Q: The target is large ribosomal subunit protein bL21 from Fervidobacterium nodosum: MYAIVENGGKQYKVEVGHLLHTEKMNGVAQGDKVVLDKVVLVKTDDGKVLVGKPYLTNVTITGIVVEHARARKILVGQFIPRKGHKTIKGHRQWYTTIKIENIEIK

The starting minibinder is: GPPFYFEYNFNFKPGMSLRDARRELRAFRDFVLNDALGEASPAERARMRRALRMVFDDLKEEARDAGLDELLDEIDQ

The predicted pose of the binder on its target:
């Protein structure tokens, strides 16, 4: 069984017992229980595919915040061949890791 | 109130023939195009297409696990 949830304009496949790495969730701390309320789709083990319009209101997904962390620095190289100029830029983004505890269909 | 979702039952079953599996895949694709996407707003369609792409990616893994490798290219379409 898996679900597809939306957070920060992006969609993620989630399964019970797995980790979700998503855009930073404000207002929650490590160890807090969270509810994912934008559930787009669920596929059950017996083959049912529930597709939300736009979201499934009969599905509750809960998880525990594992951490907030910054993404690994992304090195962006700029090369200007005529003079051999090279510029390297780093950029880091925050993300929230959630352990998925339950996917309940009412 | 009316339901806020569409439901369709589809799995590749152990021992399913390639012909039967292809028929079910095409029926599911037709359900997606005609029922799930047919009434959606442009924003809802974009969201649903992204979600449904993940479903079809999962179907590829299911097909591979069931020994239906000949379907992998069709699932990608």
């Amino acid at each position: 069984m898996y679900a597809i949830v939306e957070n920060g304009g992006k969609q993620y496949k989630v399964e019970v017992g797995h980790l979700l790495h998503t855009e930073k969730m404000n207002g929650v701390a490590q160890g807090d229980k969270v509810v994912l309320d934008k559930v787009v789709l669920v596929k059950t083990d017996d083959g049912k595919v529930l597709v939300g319009k736009p979201y499934l209101t009969n599905v509750t997904i809960t998880g525990i915040v594992v951490e907030h962390a910054r993404a690994r620095k992304i090195l962006v190289g700029q090369f200007i061949p005529r003079k051999g100029h090279k510029t390297i830029k780093g950029h880091r983004q925050w993300y929230t890791t959630i352990k998925i505890e339950n996917i309940e269909i009412k | 109130g009316p339901p806020f979702y569409f439901e369709y039952n589809f799995n590749f079953k152990p021992g399913m023939s390639l012909r039967d599996a292809r028929r079910e895949l095409r029926a599911f694709r037709d359900f997606v195009l005609n029922d799930a996407l047919g009434e959606a707003s442009p924003a809802e369609r974009a969201r649903m297409r992204r979600a449904l792409r993940m479903v079809f990616d999962d179907l590829k893994e299911e097909a591979r696990d069931a020994g239906l490798d000949e379907l992998l290219d069709e699932i990608d379409q």

A: All structures here, and the effect of every change, are inferred from computer predictions rather than measured.

Q: What does N11H do in a loop of the binder?

A: It comes out behind in the prediction. The binder has no reliable placement with either asparagine or histidine here, so contacts cannot say why. The starting design remains the parent sequence.

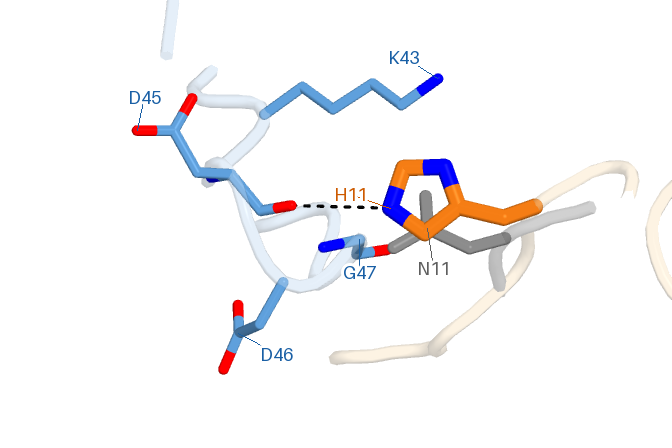
N11H, with the old side chain gray, the new one orange, and target Lys43, Asp45, Asp46 and Gly47 blue. Each close-up shows one of several predicted models, with close polar atoms joined by dashes; only those that persist from model to model count as bonds in the text.

Q: What about N11Y+R50L, which also alters the second helix?

A: Computed binding goes down. With an added ring and one less positive charge, the binder's position is still uncertain, and neither change is kept.

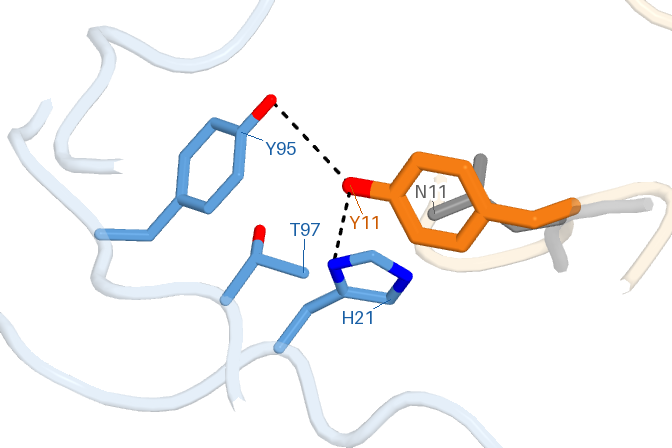
N11Y near target His21, Tyr95 and Thr97, with the old binder laid onto the new pose.

Q: And Y5F, in the binder's strand?

A: The prediction is about level. Removing the hydroxyl leaves the docking unresolved, so Tyr5 stays.

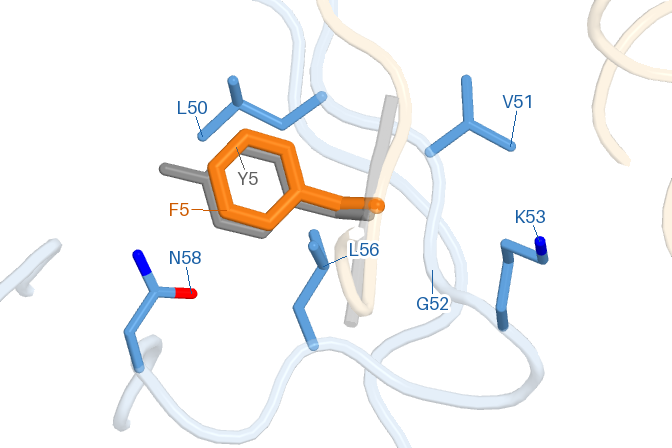
Y5F beside target Leu50, Val51, Lys53 and Leu56.

Q: How does a larger ring there, Y5W, fare?

A: The predicted effect is neutral. Tryptophan settles the binder no better than tyrosine, and the parent sequence stands.

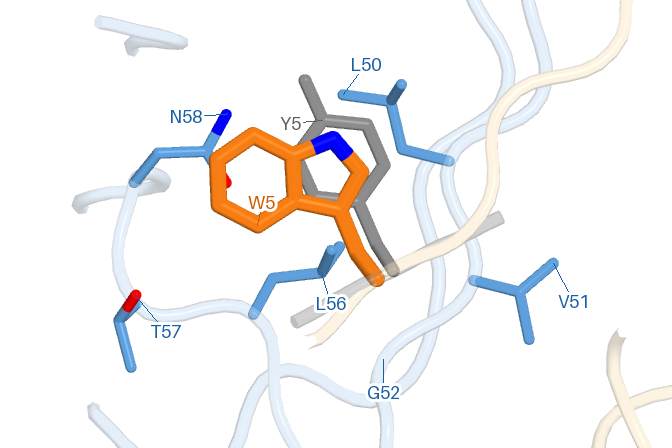
Y5W beside target Leu50, Val51, Leu56 and Asn58.

Q: What happens with F10I+M54F, in a loop and the second helix?

A: The modelled interface improves greatly, and this mutant becomes the parent sequence. The binder now has a defined position: its Ile10 forms a backbone hydrogen bond with target Gly47, and its Phe54 rests against target Ile4 and Lys13. A ring plausibly suits isoleucine and the hydrocarbon stem of lysine, but neither change can be credited alone.

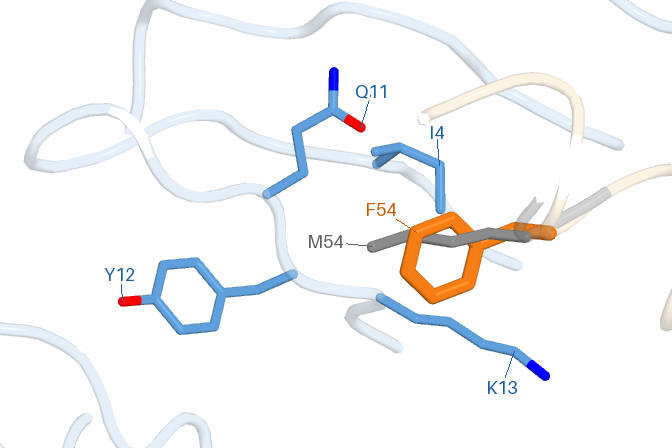
M54F with target Ile4, Gln11, Tyr12 and Lys13.

Q: What does A36V do in the first helix?

A: Computed binding goes up sharply, and the change is kept. Binder Ala36 has no consistent contact, whereas Val36 just reaches target Val51. The branched side chain may extend the hydrophobic contact, though so light a touch hardly explains so large a gain.

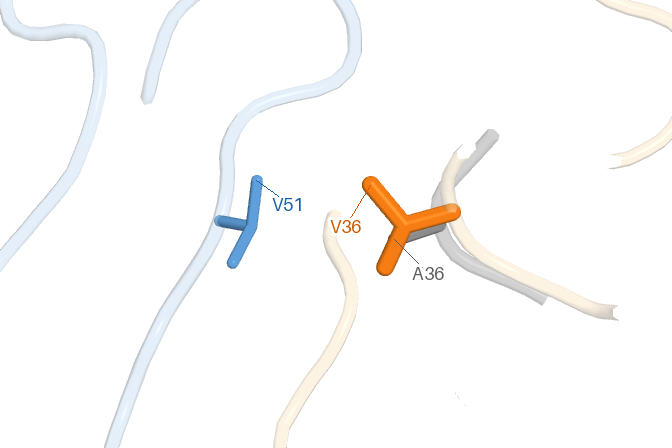
A36V with target Val51.

Q: How about F6Y+D58W, in the strand and second helix?

A: This mutant comes out far behind in the prediction and is dropped. Like Phe6, binder Tyr6 bonds to the backbone of target Val51 and lies against Val51 and Lys53. Binder Trp58 still touches target Tyr2, but replaces the salt bridge from Asp58 to target Lys43 with simple packing. Losing that charge pair is a likely cost, although the new hydroxyl could also matter.

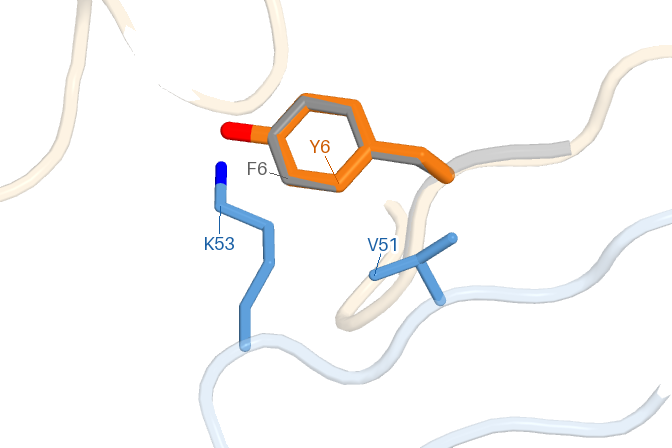
F6Y with target Val51 and Lys53.

Q: And Y8D+M48L, in a loop and the second helix?

A: The predicted effect is positive, and both changes join the parent sequence. Binder Asp8 keeps the backbone bond that Tyr8 makes with target Val49. Binder Leu48 brushes target Val40 and Val51, while Met48 also grazes Gly52 and Pro54. Elsewhere, binder Asn9, Phe28 and Val36 settle against target Gly47, Val49 and Val51 respectively, as binder Val55 leaves Val49. The benefit may come from this wider repacking.

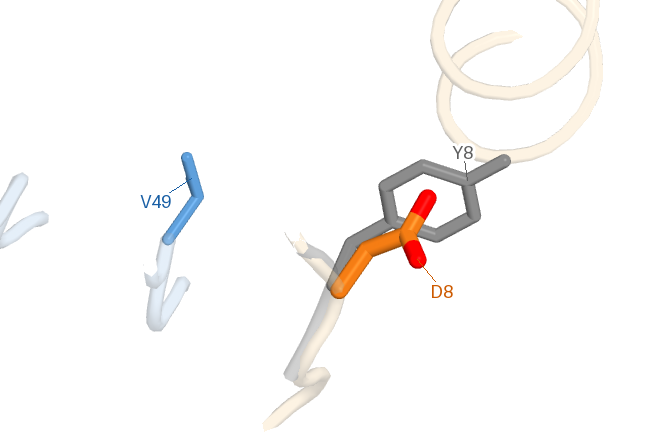
Y8D with target Val49.

Q: What do the loop changes E7Q+I10T do?

A: The modelled interface deteriorates badly, so neither is kept. Binder Glu7 lies along target Lys48 and Leu50, whereas Gln7 hydrogen-bonds to the backbone of target Asp46. The smaller, more polar Thr10 loses the bond from Ile10 to target Gly47. The strand pairing also slips, with binder Phe4 replacing Phe6 opposite target Val51. A loosened loop may be the cause.

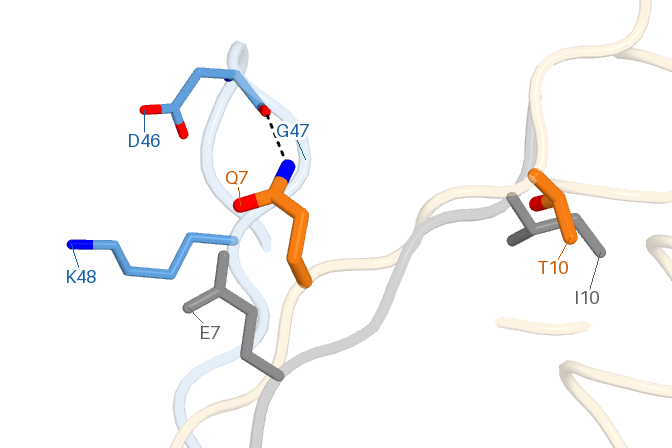
E7Q+I10T near target Asp46, Gly47 and Lys48, with the old binder laid onto the new pose.

Q: What about N9D+F31W, in a loop and the first helix?

A: Computed binding is essentially unchanged, and the parent sequence stays. Binder Asn9 touches target Gly47 and bonds to its backbone, while Asp9 instead forms a salt bridge with target Lys48. Binder Trp31 reaches target Val49 and Val51, where Phe31 has no stable contact. The strand slips here too, and gains and losses may cancel.

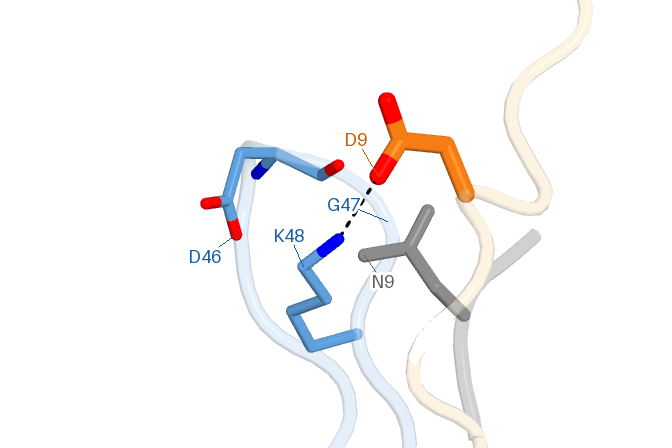
N9D with target Asp46, Gly47 and Lys48.

Q: How does P3D+F4Y fare, where the binder's strand begins?

A: It comes out even in the prediction and is not adopted. Binder residue 3 only grazes target Lys53 either way, and residue 4 keeps its backbone bond to that lysine, which needs no particular ring. A new contact between binder Tyr5 and target Asn58 brings no evident benefit.

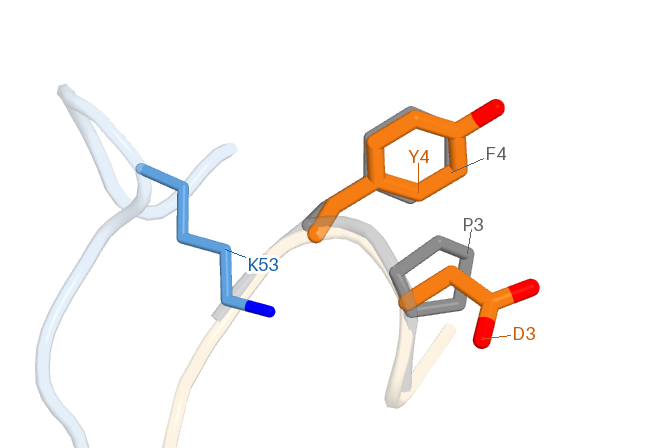
P3D+F4Y with target Lys53.

Q: And F6I+D8E, in the strand and the following loop?

A: The predicted effect is negative, so the parent sequence stands. The backbone bonds to target Val51 and Val49 survive, but binder Ile6 leans only on target Lys53, whereas Phe6 also covers Val51. Losing that hydrophobic cover may outweigh new contacts from binder Pro3 to target Asn58 and binder Phe31 to Val51, though the longer Glu8 could contribute.

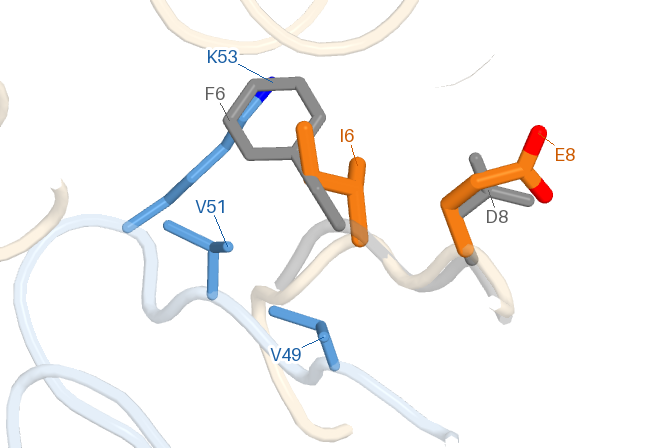
F6I+D8E with target Val49, Val51 and Lys53.

Q: What does R47M+V55K do in the second helix?

A: Computed binding goes down steeply, and the mutant, which no longer docks reliably, is discarded. In the parent sequence, Arg47 forms a salt bridge with target Glu6 and hydrogen bonds with target Gln11 and Pro54, while Val55 sits against target Leu41. Methionine cannot make that salt bridge, and lysine brings charge to a hydrophobic contact, so either change could be responsible.

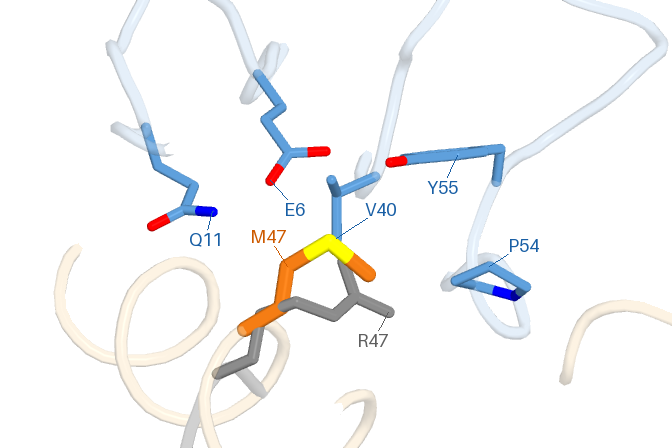
R47M with target Glu6, Gln11, Val40, Pro54 and Tyr55.

Q: What about N9D alone?

A: It comes out behind in the prediction, so Asn9 stays. Binder Asp9 only skims target Gly47 and Lys48, and the hydrogen bond to the Gly47 backbone disappears, perhaps because aspartate lacks asparagine's donor group. This suggests that F31W offsets a cost in the earlier pair.

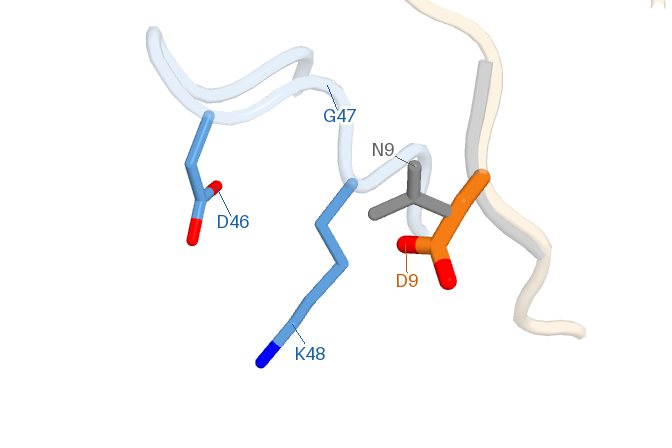
N9D alone, with target Asp46, Gly47 and Lys48.

Q: How about E7A+E62Y, in a loop and the second helix?

A: The predicted effect is strongly negative, and neither change is kept. Binder Ala7 trades the contacts of Glu7 with target Lys48 and Leu50 for a backbone bond to Val49. Binder Tyr62 merely brushes target Lys43, with which Glu62 forms a salt bridge. Binder Asn11 and Leu52 gain contacts, but Phe4 and Phe6 lose their backbone bonds to target Lys53 and Val51. Both the missing charge pair and the disturbed strand may count.

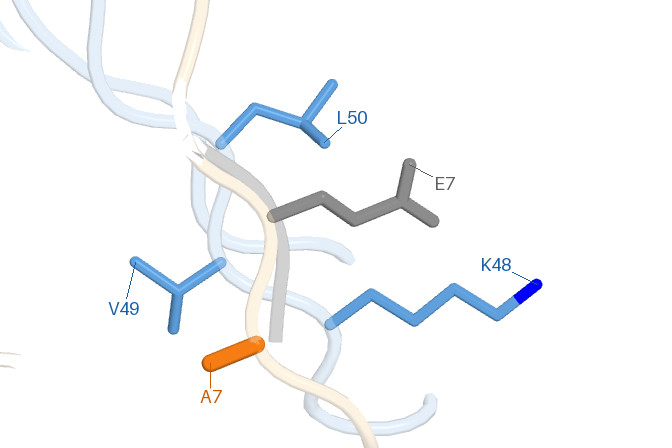
E7A with target Lys48, Val49 and Leu50.

Q: And D30A+L52F, in the first and second helices?

A: The modelled interface improves, and both changes are kept. Binder residue 30 has no consistent target contact in either form. Binder Leu52 scarcely reaches target Leu41, whereas Phe52 fits against both Leu41 and Val51, so the ring plausibly fills hydrophobic space, though its effect is not isolated. The strand shifts too: binder Phe4 takes over the Val51 backbone bond from Phe6, and Pro3 replaces Tyr5 against target Leu56. Similar shifts occur in discarded mutants, so that alone is unlikely to explain the gain.

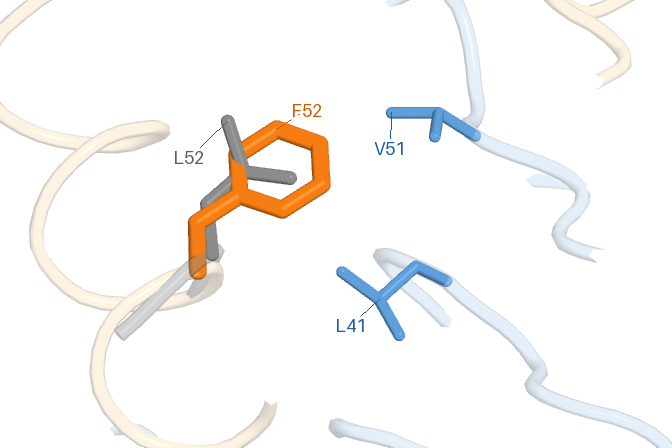
L52F with target Leu41 and Val51.

Q: Which design is best overall?

A: The one carrying Y8D+F10I+D30A+A36V+M48L+L52F+M54F, which comes out far ahead of the start in the prediction and has a confidently modelled interface: GPPFYFEDNINFKPGMSLRDARRELRAFRAFVLNDVLGEASPAERARLRRAFRFVFDDLKEEARDAGLDELLDEIDQ

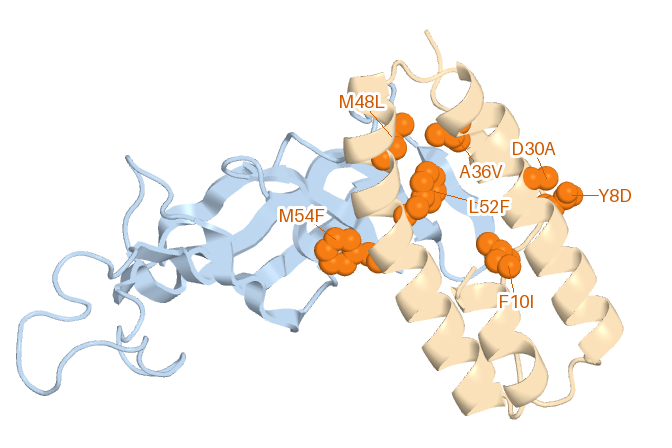
The whole final complex, with the target pale blue, the binder pale orange and the changed side chains as orange spheres.

Q: What does this target want from a binder?

A: The predictions favor a strand and loop that pair with the target's backbone, here through binder Phe4, Phe6 and Ile10 bonding to target Val51, Val49 and Gly47. They also favor hydrophobic side chains around that pairing. Binder Phe28 covers target Val49, binder Phe31, Val36 and Phe52 surround target Val51, binder Phe52 and Val55 meet target Leu41, and binder Phe54 lies on target Ile4 and Lys13.

Polar partners complete the modelled interface. Binder Arg47, Asp58 and Glu62 form salt bridges with target Glu6, Lys13 and Lys43 respectively, and binder Asn9 hydrogen-bonds to target Lys48.

On the binder, the predictions disfavor aspartate alone at position 9. With less certainty, since these changes come in pairs, they also argue against removing the three salt-bridging charges, putting lysine at 55, replacing the ring at 6 with isoleucine, or giving up Glu7 or Ile10.